Mutating a minibinder against a DinB family protein

The target was a DinB family protein from Macrococcus.

Target sequence: MNSIDVLILNMSEVRRRSEIVWKSIDKKYYEFKPDQDALTIYEMIKHVLQSEYMYHEMFIKGGSIEEIPTPYDDIYNSIEELIIVSKKYKDEYKEFIKKLNEDDLTNIKIDRSQDAGYIRTIGDMIERVTFHEAVHLGQLLDYMRTAGIERPRIWD

Starting binder: NDKEVKKEFEKNYSKGKAIEKLAKTLYKNGKISKKEAEKLYEKGKKIADKAQRIYIAYQIEHGQ

Computed backbone of the complex, before any changes:
Amino acid sequence: MNSIDVLILNMSEVRRRSEIVWKSIDKKYYEFKPDQDALTIYEMIKHVLQSEYMYHEMFIKGGSIEEIPTPYDDIYNSIEELIIVSKKYKDEYKEFIKKLNEDDLTNIKIDRSQDAGYIRTIGDMIERVTFHEAVHLGQLLDYMRTAGIERPRIWD
Amino acid sequence: NDKEVKKEFEKNYSKGKAIEKLAKTLYKNGKISKKEAEKLYEKGKKIADKAQRIYIAYQIEHGQ
């Protein structure tokens, strides 16, 4: 198993666990949030998916966010629809990663210097995407505990 | 700060969405042609999409 295979394994397992949790959430809880400034449950899931799409497009563009679509914007109140639409974009993102070789992970740079003041390797940025989803999965599980929502088993 | 950035996003996003709605209303009421409505709608959509793109990038880069 090379580094590319490990990246794909990690993101696949994080998404598999995310989807178990997302599918378990009854629509009546979509608008729950712990405070006025927080994302709601629905907004958080949408944010994760939109962020992954944007990262993938940004990598193709070398770090630019110009002209990147927002394909989830018009999906207003359906986790099921979010998951259905996300399958295509996750598959495209995985195919993009599978075409990299191990040297690309350190040699290809993503230039965010004009917008955010940094340049990172594409390997770091791919791991950032997976990390971001995992952080939000943890937040979502805590939201559910706070709201009294039964949480599915994801530690298999 | 995060609150000011969120308020700026909400302002610009709402502006774009209001223009989209205006295009639909004017077309439904017979005030503009289909082509005029499509052009106005696309103007609103570009504004809303840009606002959302900027805000998502901010969220990603500020740990949200």

All structures and binding effects described here were predicted by computation rather than measured.

Round 1 put Y13R+E61H into the binder, one mutation in each helix, and predicted binding was weaker. Neither the start nor the variant could be placed reliably on the target, so no contacts explained the drop.

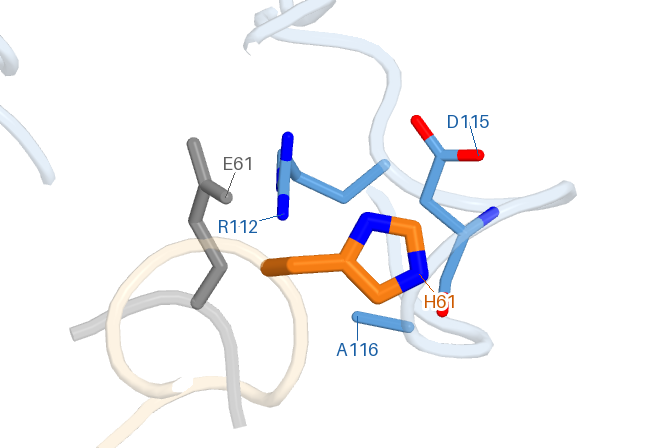
Binder E61H near target R112, D115 and A116, with the old binder laid onto the new pose (old side chain gray, new orange, target residues blue). The close-ups each come from a single predicted structure, whose polar contacts are dashed; a bond that most other predictions lack is treated as absent in the text.

Round 2 tried I56V+I60H in the second helix and was inferior to the start by the score. Both mutations reduced hydrophobic surface, but with the binding mode still uncertain, the cause stayed open.

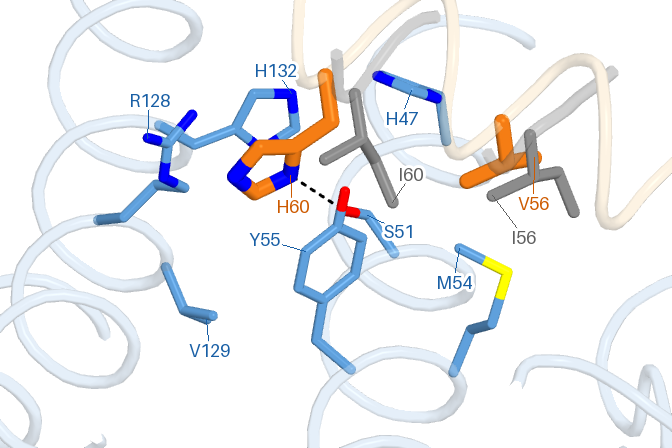
Binder I60H and I56V beside target S51, M54 and Y55.

In round 3, K3R+R53H, in the first and second helices respectively, left predicted affinity about level. Again no dependable complex emerged, and the starting design was kept.

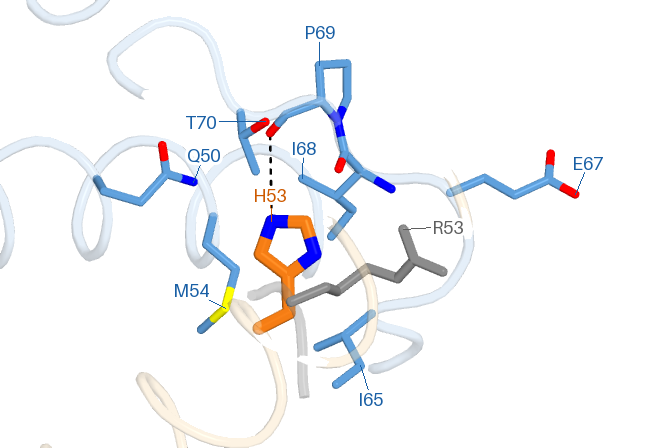
Binder R53H near target M54, I65 and I68.

Round 4, A57S+I60V in the second helix, was also predicted to bind about as well as the start. This time contacts could be read: binder S57 hydrogen-bonded to target R112, and V60 lay against target Y55 and H132. They brought no net gain, and the pair was dropped.

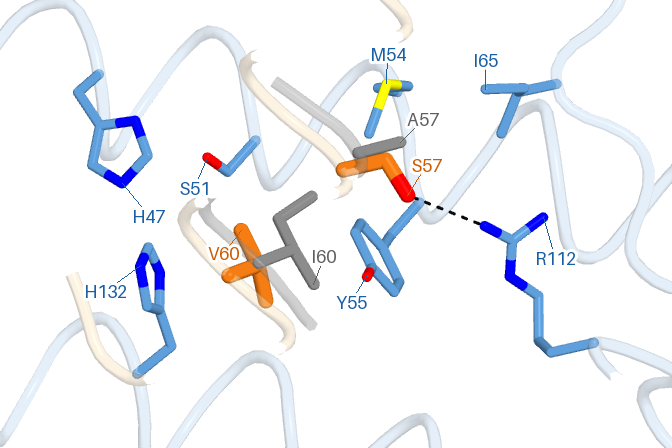
Binder I60V and A57S with target Y55, R112 and H132.

Round 5 introduced Y13R+I60W, and predicted affinity rose sharply. The binder now had a defined position. On its first helix, R13 formed salt bridges with target D73 and D74 and a hydrogen bond to Y76, a good match for that acidic loop. On the second, W60 rested against target S51, M54 and Y55, hydrogen-bonded to S51, and reached target R128 through a backbone hydrogen bond. The indole probably suited this patch by offering a broad hydrophobic face along with a donor. Y13R had not sufficed in round 1, which pointed toward the tryptophan, though neither mutation was tested alone. This became the best design so far.

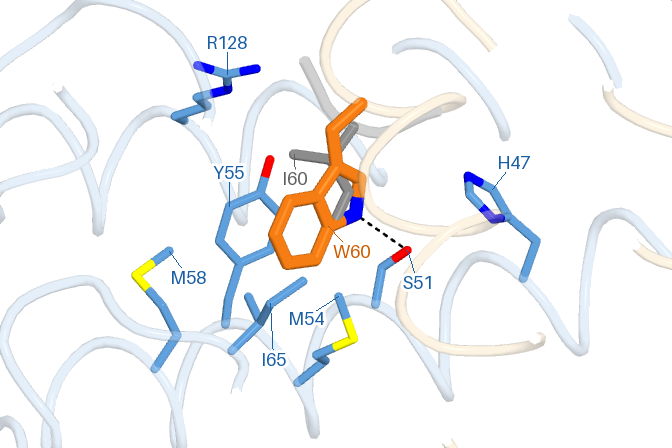
Binder I60W among target S51, M54, Y55 and R128.

With Q59E+Q64L near the binder's C-terminus in round 6, the modelled interaction got much weaker. Q59 had touched and hydrogen-bonded to target H47, while the backbone of Q64 bonded to target H47, H132 and H136. The variant had no clear placement; either mutation might have disturbed the fit against these histidines.

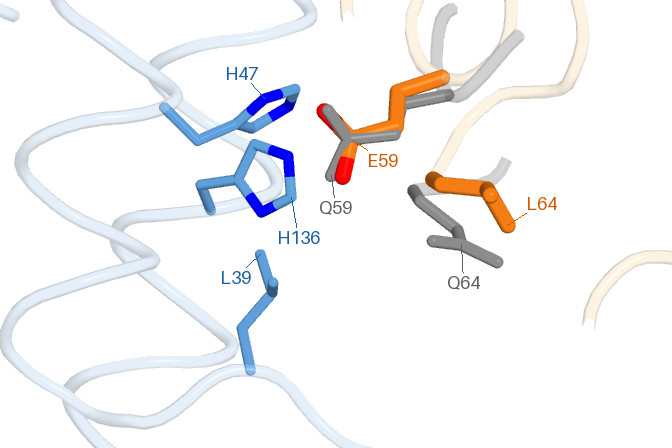
Binder Q64L and Q59E near target L39, H47 and H136.

Round 7, R13V+I56V, was predicted to bind far worse than the round 5 design. Valine could not reproduce the salt bridges of R13, and at position 56 it shortened a side chain that had leaned on target Q50 and M54. Either loss could have unsettled the complex.

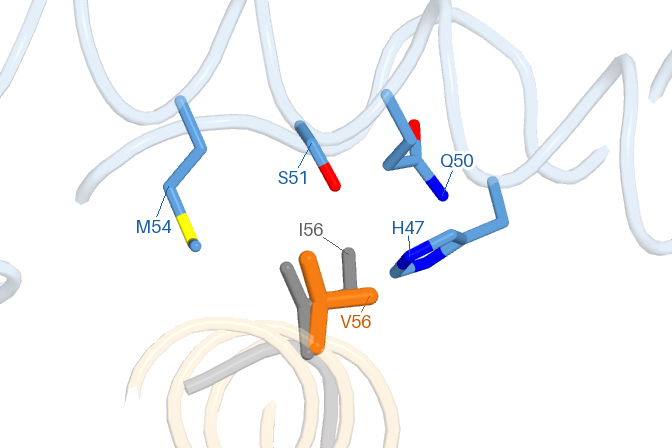
Binder I56V beside target Q50 and M54.

Round 8 combined R13Y+K17I+Q52M+W60I, and predicted affinity fell steeply. Binder R13 and K17, a helical turn apart, had both paired with target D73 and D74, and Q52 on the second helix had touched target T70. Removing both charges and the indole plausibly weakened two anchors at once.

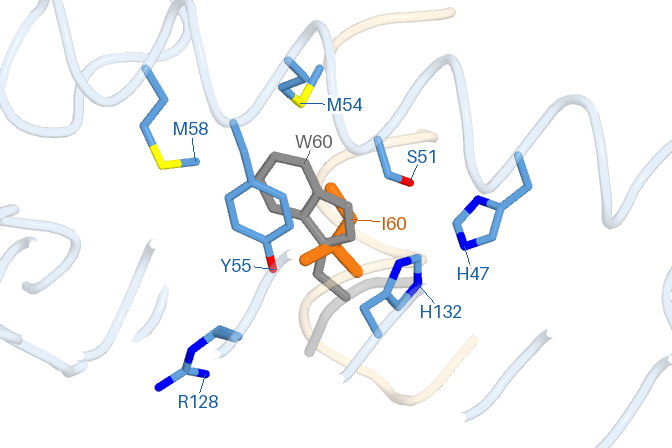
Binder W60I facing target S51, M54 and Y55.

For D49L+Q52W+W60S+E61Q in round 9, all in the second helix, predicted binding was much weaker. D49 had hydrogen-bonded to target T70. E61 had lain against target A116 and Y118, with a hydrogen bond to Y118 and a salt bridge to R128. With W60 also cut back and no reliable new complex, the loss could not be assigned to one mutation.

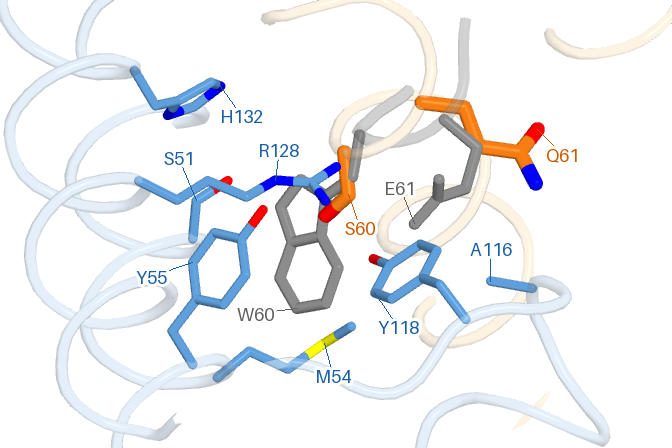
Binder W60S and E61Q, laid onto the earlier design's pose, near target Y55, Y118 and R128.

Round 10 tested K17S+R53D, which was far inferior by the score. Binder R53, on the second helix, had stretched along target M54, I65, E67 and I68, hydrogen-bonding to the backbone of I65 and I68. A short carboxylate was probably ill suited to this greasy, partly acidic surface, and serine could not replace the salt bridges of K17.

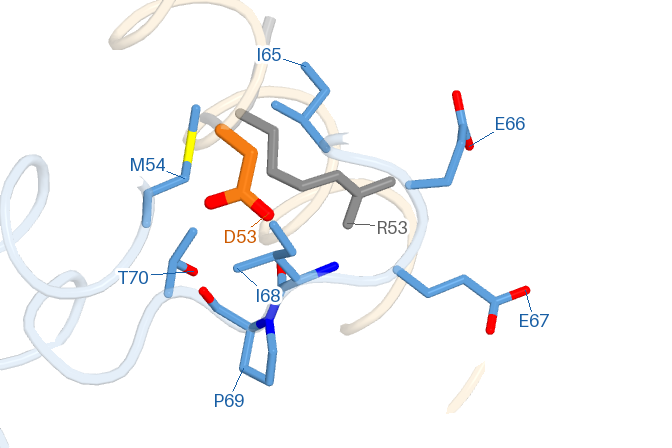
Binder R53D, laid onto the earlier design's pose, beside target I65, E67 and I68.

In round 11, Q52Y+W60V made the modelled interaction much weaker. Valine could supply neither the area of tryptophan nor its hydrogen bond to target S51, although a bulky tyrosine next to target T70 may also have contributed.

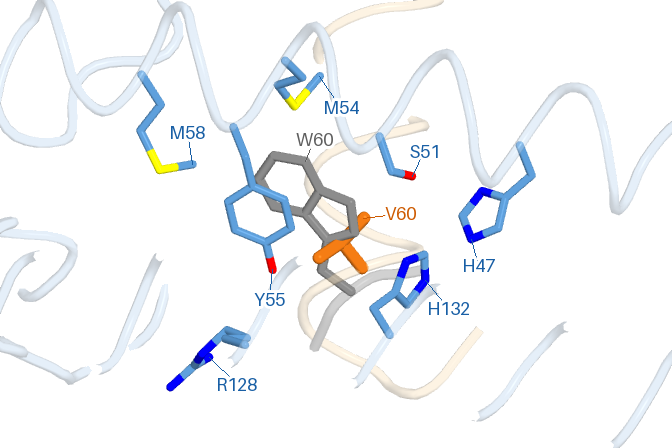
Binder W60V near target S51, M54 and Y55.

Round 12 brought R13M+R53L, and predicted affinity dropped a long way. Both replacements kept aliphatic bulk but gave up the guanidinium groups that had bonded to the target's acidic loop and nearby backbone. The variant could not be placed with confidence, and the round 5 design remained the best so far.

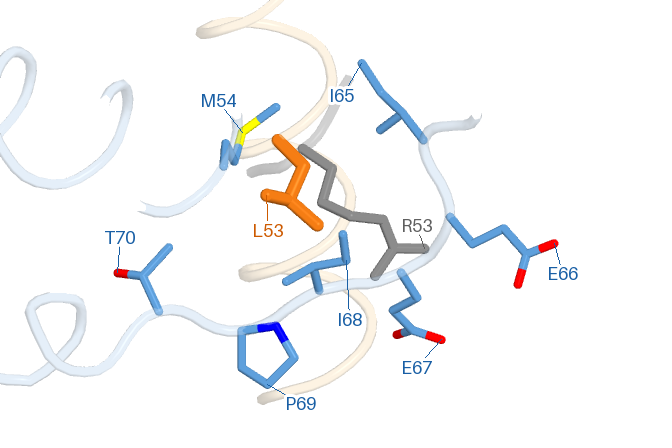
Binder R53L alongside target M54, I65 and I68.

Round 13, R13Y+Q64E, was predicted to bind better. Y13 traded the arginine's salt bridges for packing and a hydrogen bond with target D73. At the binder's tail, E64 kept the backbone bonds to the histidines and added packing against target L39 and H136. Elsewhere, binder Q52 gained a hydrogen bond to target T70 and contact with D73. There were costs: binder K3 lost a salt bridge to target D37, binder R53 lost its bond to target I68, and binder E20 approached the like charge of target D73. The added contacts apparently outweighed these, and both mutations were carried forward.

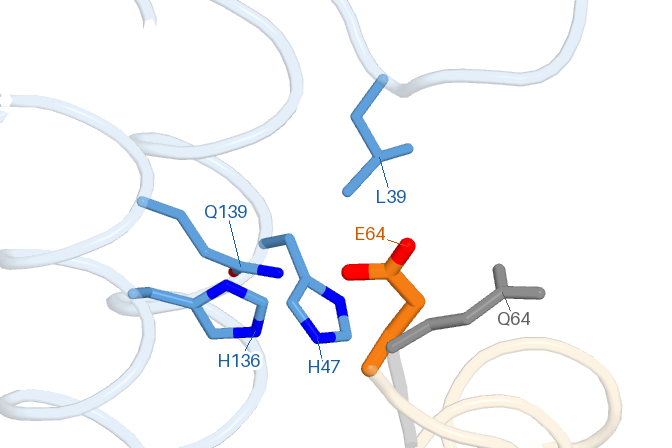
Binder Q64E among target L39, H47, H136 and Q139.

Round 14 added K7E+Q52V+W60I+H62N to that design, and predicted binding was far weaker. Binder K7, in the first helix, and H62, in the tail, had made no consistent target contact. The likelier causes were loss of the indole or of the hydrogen bonds from Q52 to target T70 and D73.

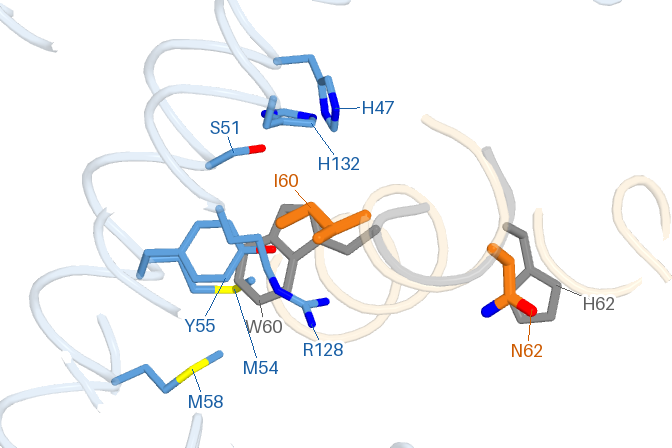
Binder W60I and H62N with target S51, M54 and Y55.

In round 15, I56V+A57F was far inferior by the score. Binder A57 had only grazed target M54, I65 and R112, but light contact need not mean room for a phenyl ring. Crowding was a possible cause, though the variant's position was uncertain and I56 had changed too.

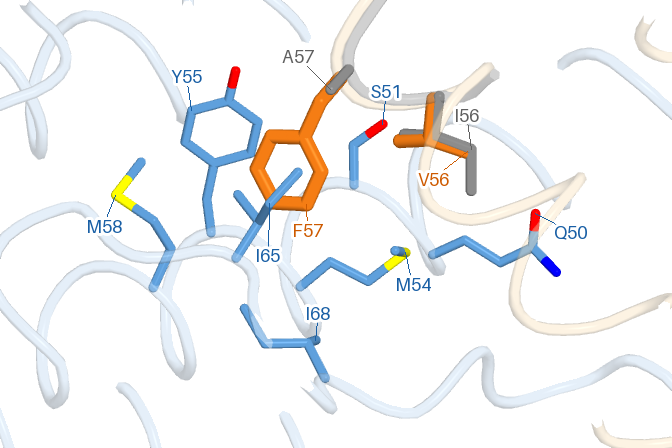
Binder A57F and I56V near target Q50, M54 and I65.

With Y13R+Q52V+R53V+I56V in round 16, the modelled interaction got stronger than in the round 13 design. R13 regained its salt bridges to target D73 and D74 and its hydrogen bond to Y76. The valines formed a compact nonpolar face: V52 met target T70 and D73, V53 met target M54, I65 and I68, and V56 kept target M54 while losing Q50. The hydrogen bonds from positions 52 and 53 disappeared, as did the salt bridge from binder E61 to target R128, but binder E20 no longer sat close to target D73. Hydrophobic packing seemed able to replace polar bonds here, at least alongside R13. All four mutations were kept, including Q52V and I56V, which had earlier appeared only in losing combinations.

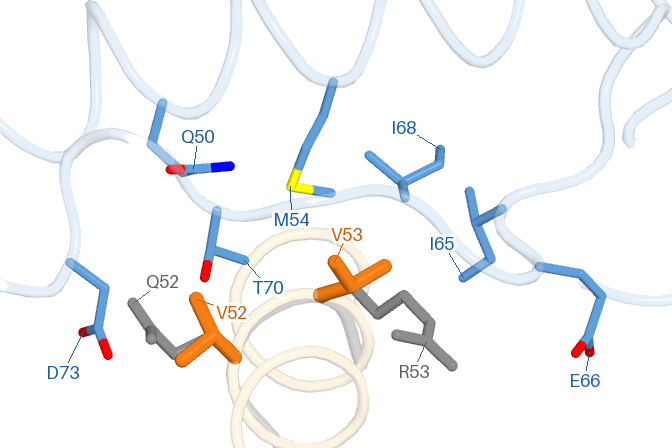
Binder R53V and Q52V against target M54, I65, I68, T70 and D73.

Round 17 tried K17N+D49I, and predicted affinity fell heavily. Binder K17 had formed a salt bridge with target D74, while D49 had nestled against target P69 and T70 and hydrogen-bonded to T70. Asparagine lacked the charge and isoleucine the acceptor, which might explain why the variant found no settled position.

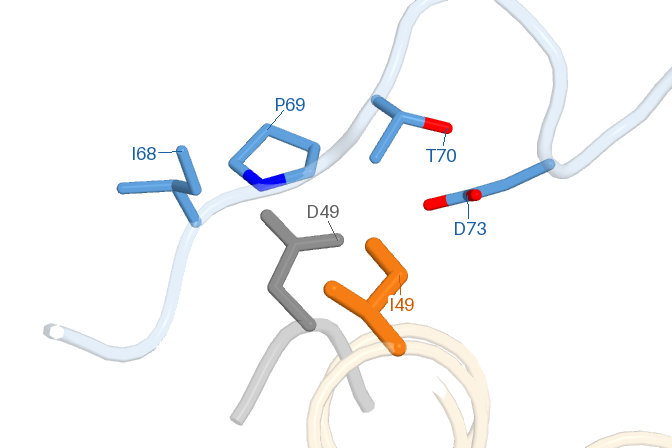
Binder D49I beside target P69 and T70.

The best design overall came from round 16. It carried Y13R+Q52V+R53V+I56V+I60W+Q64E, had a confidently modelled interface, and was predicted to bind far better than the start.

Final binder: NDKEVKKEFEKNRSKGKAIEKLAKTLYKNGKISKKEAEKLYEKGKKIADKAVVIYVAYQWEHGE

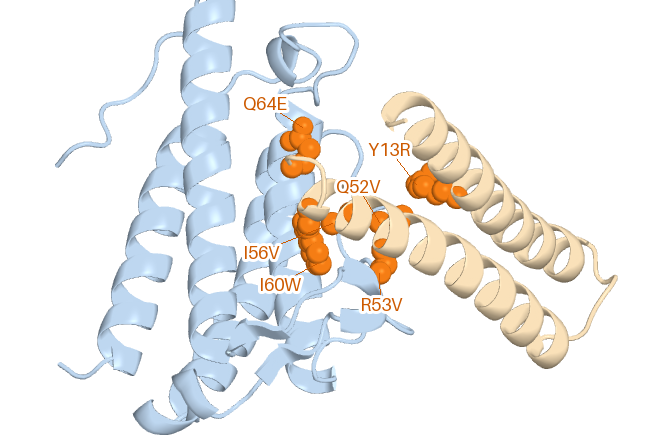
The whole final complex, target pale blue and binder pale orange, with side chains that differ from the start as orange spheres.

The predictions most consistently favored tryptophan at binder position 60, against target S51, M54 and Y55. Every variant that replaced it did far worse, although each carried other mutations. Nearby, they favored compact hydrophobic residues at 52, 53 and 56 as a set, covering target M54 and the adjoining loop. Positive side chains at 13 and 17 suited target D73 and D74, though tyrosine at 13 also served in one improved design.

Polar residues completed the favored interface: binder D49 at target T70, Q59 at target H47, E61 at target Y118, and E64 with its backbone on the target's histidines. Binder E20 remained near target D74, a possible repulsion that went untested. Judging from combined mutations, the predictions argued against shrinking W60, removing the charge at 17, placing an acid at 53 or 59, putting a large ring at 57, and making 49 or 64 hydrophobic.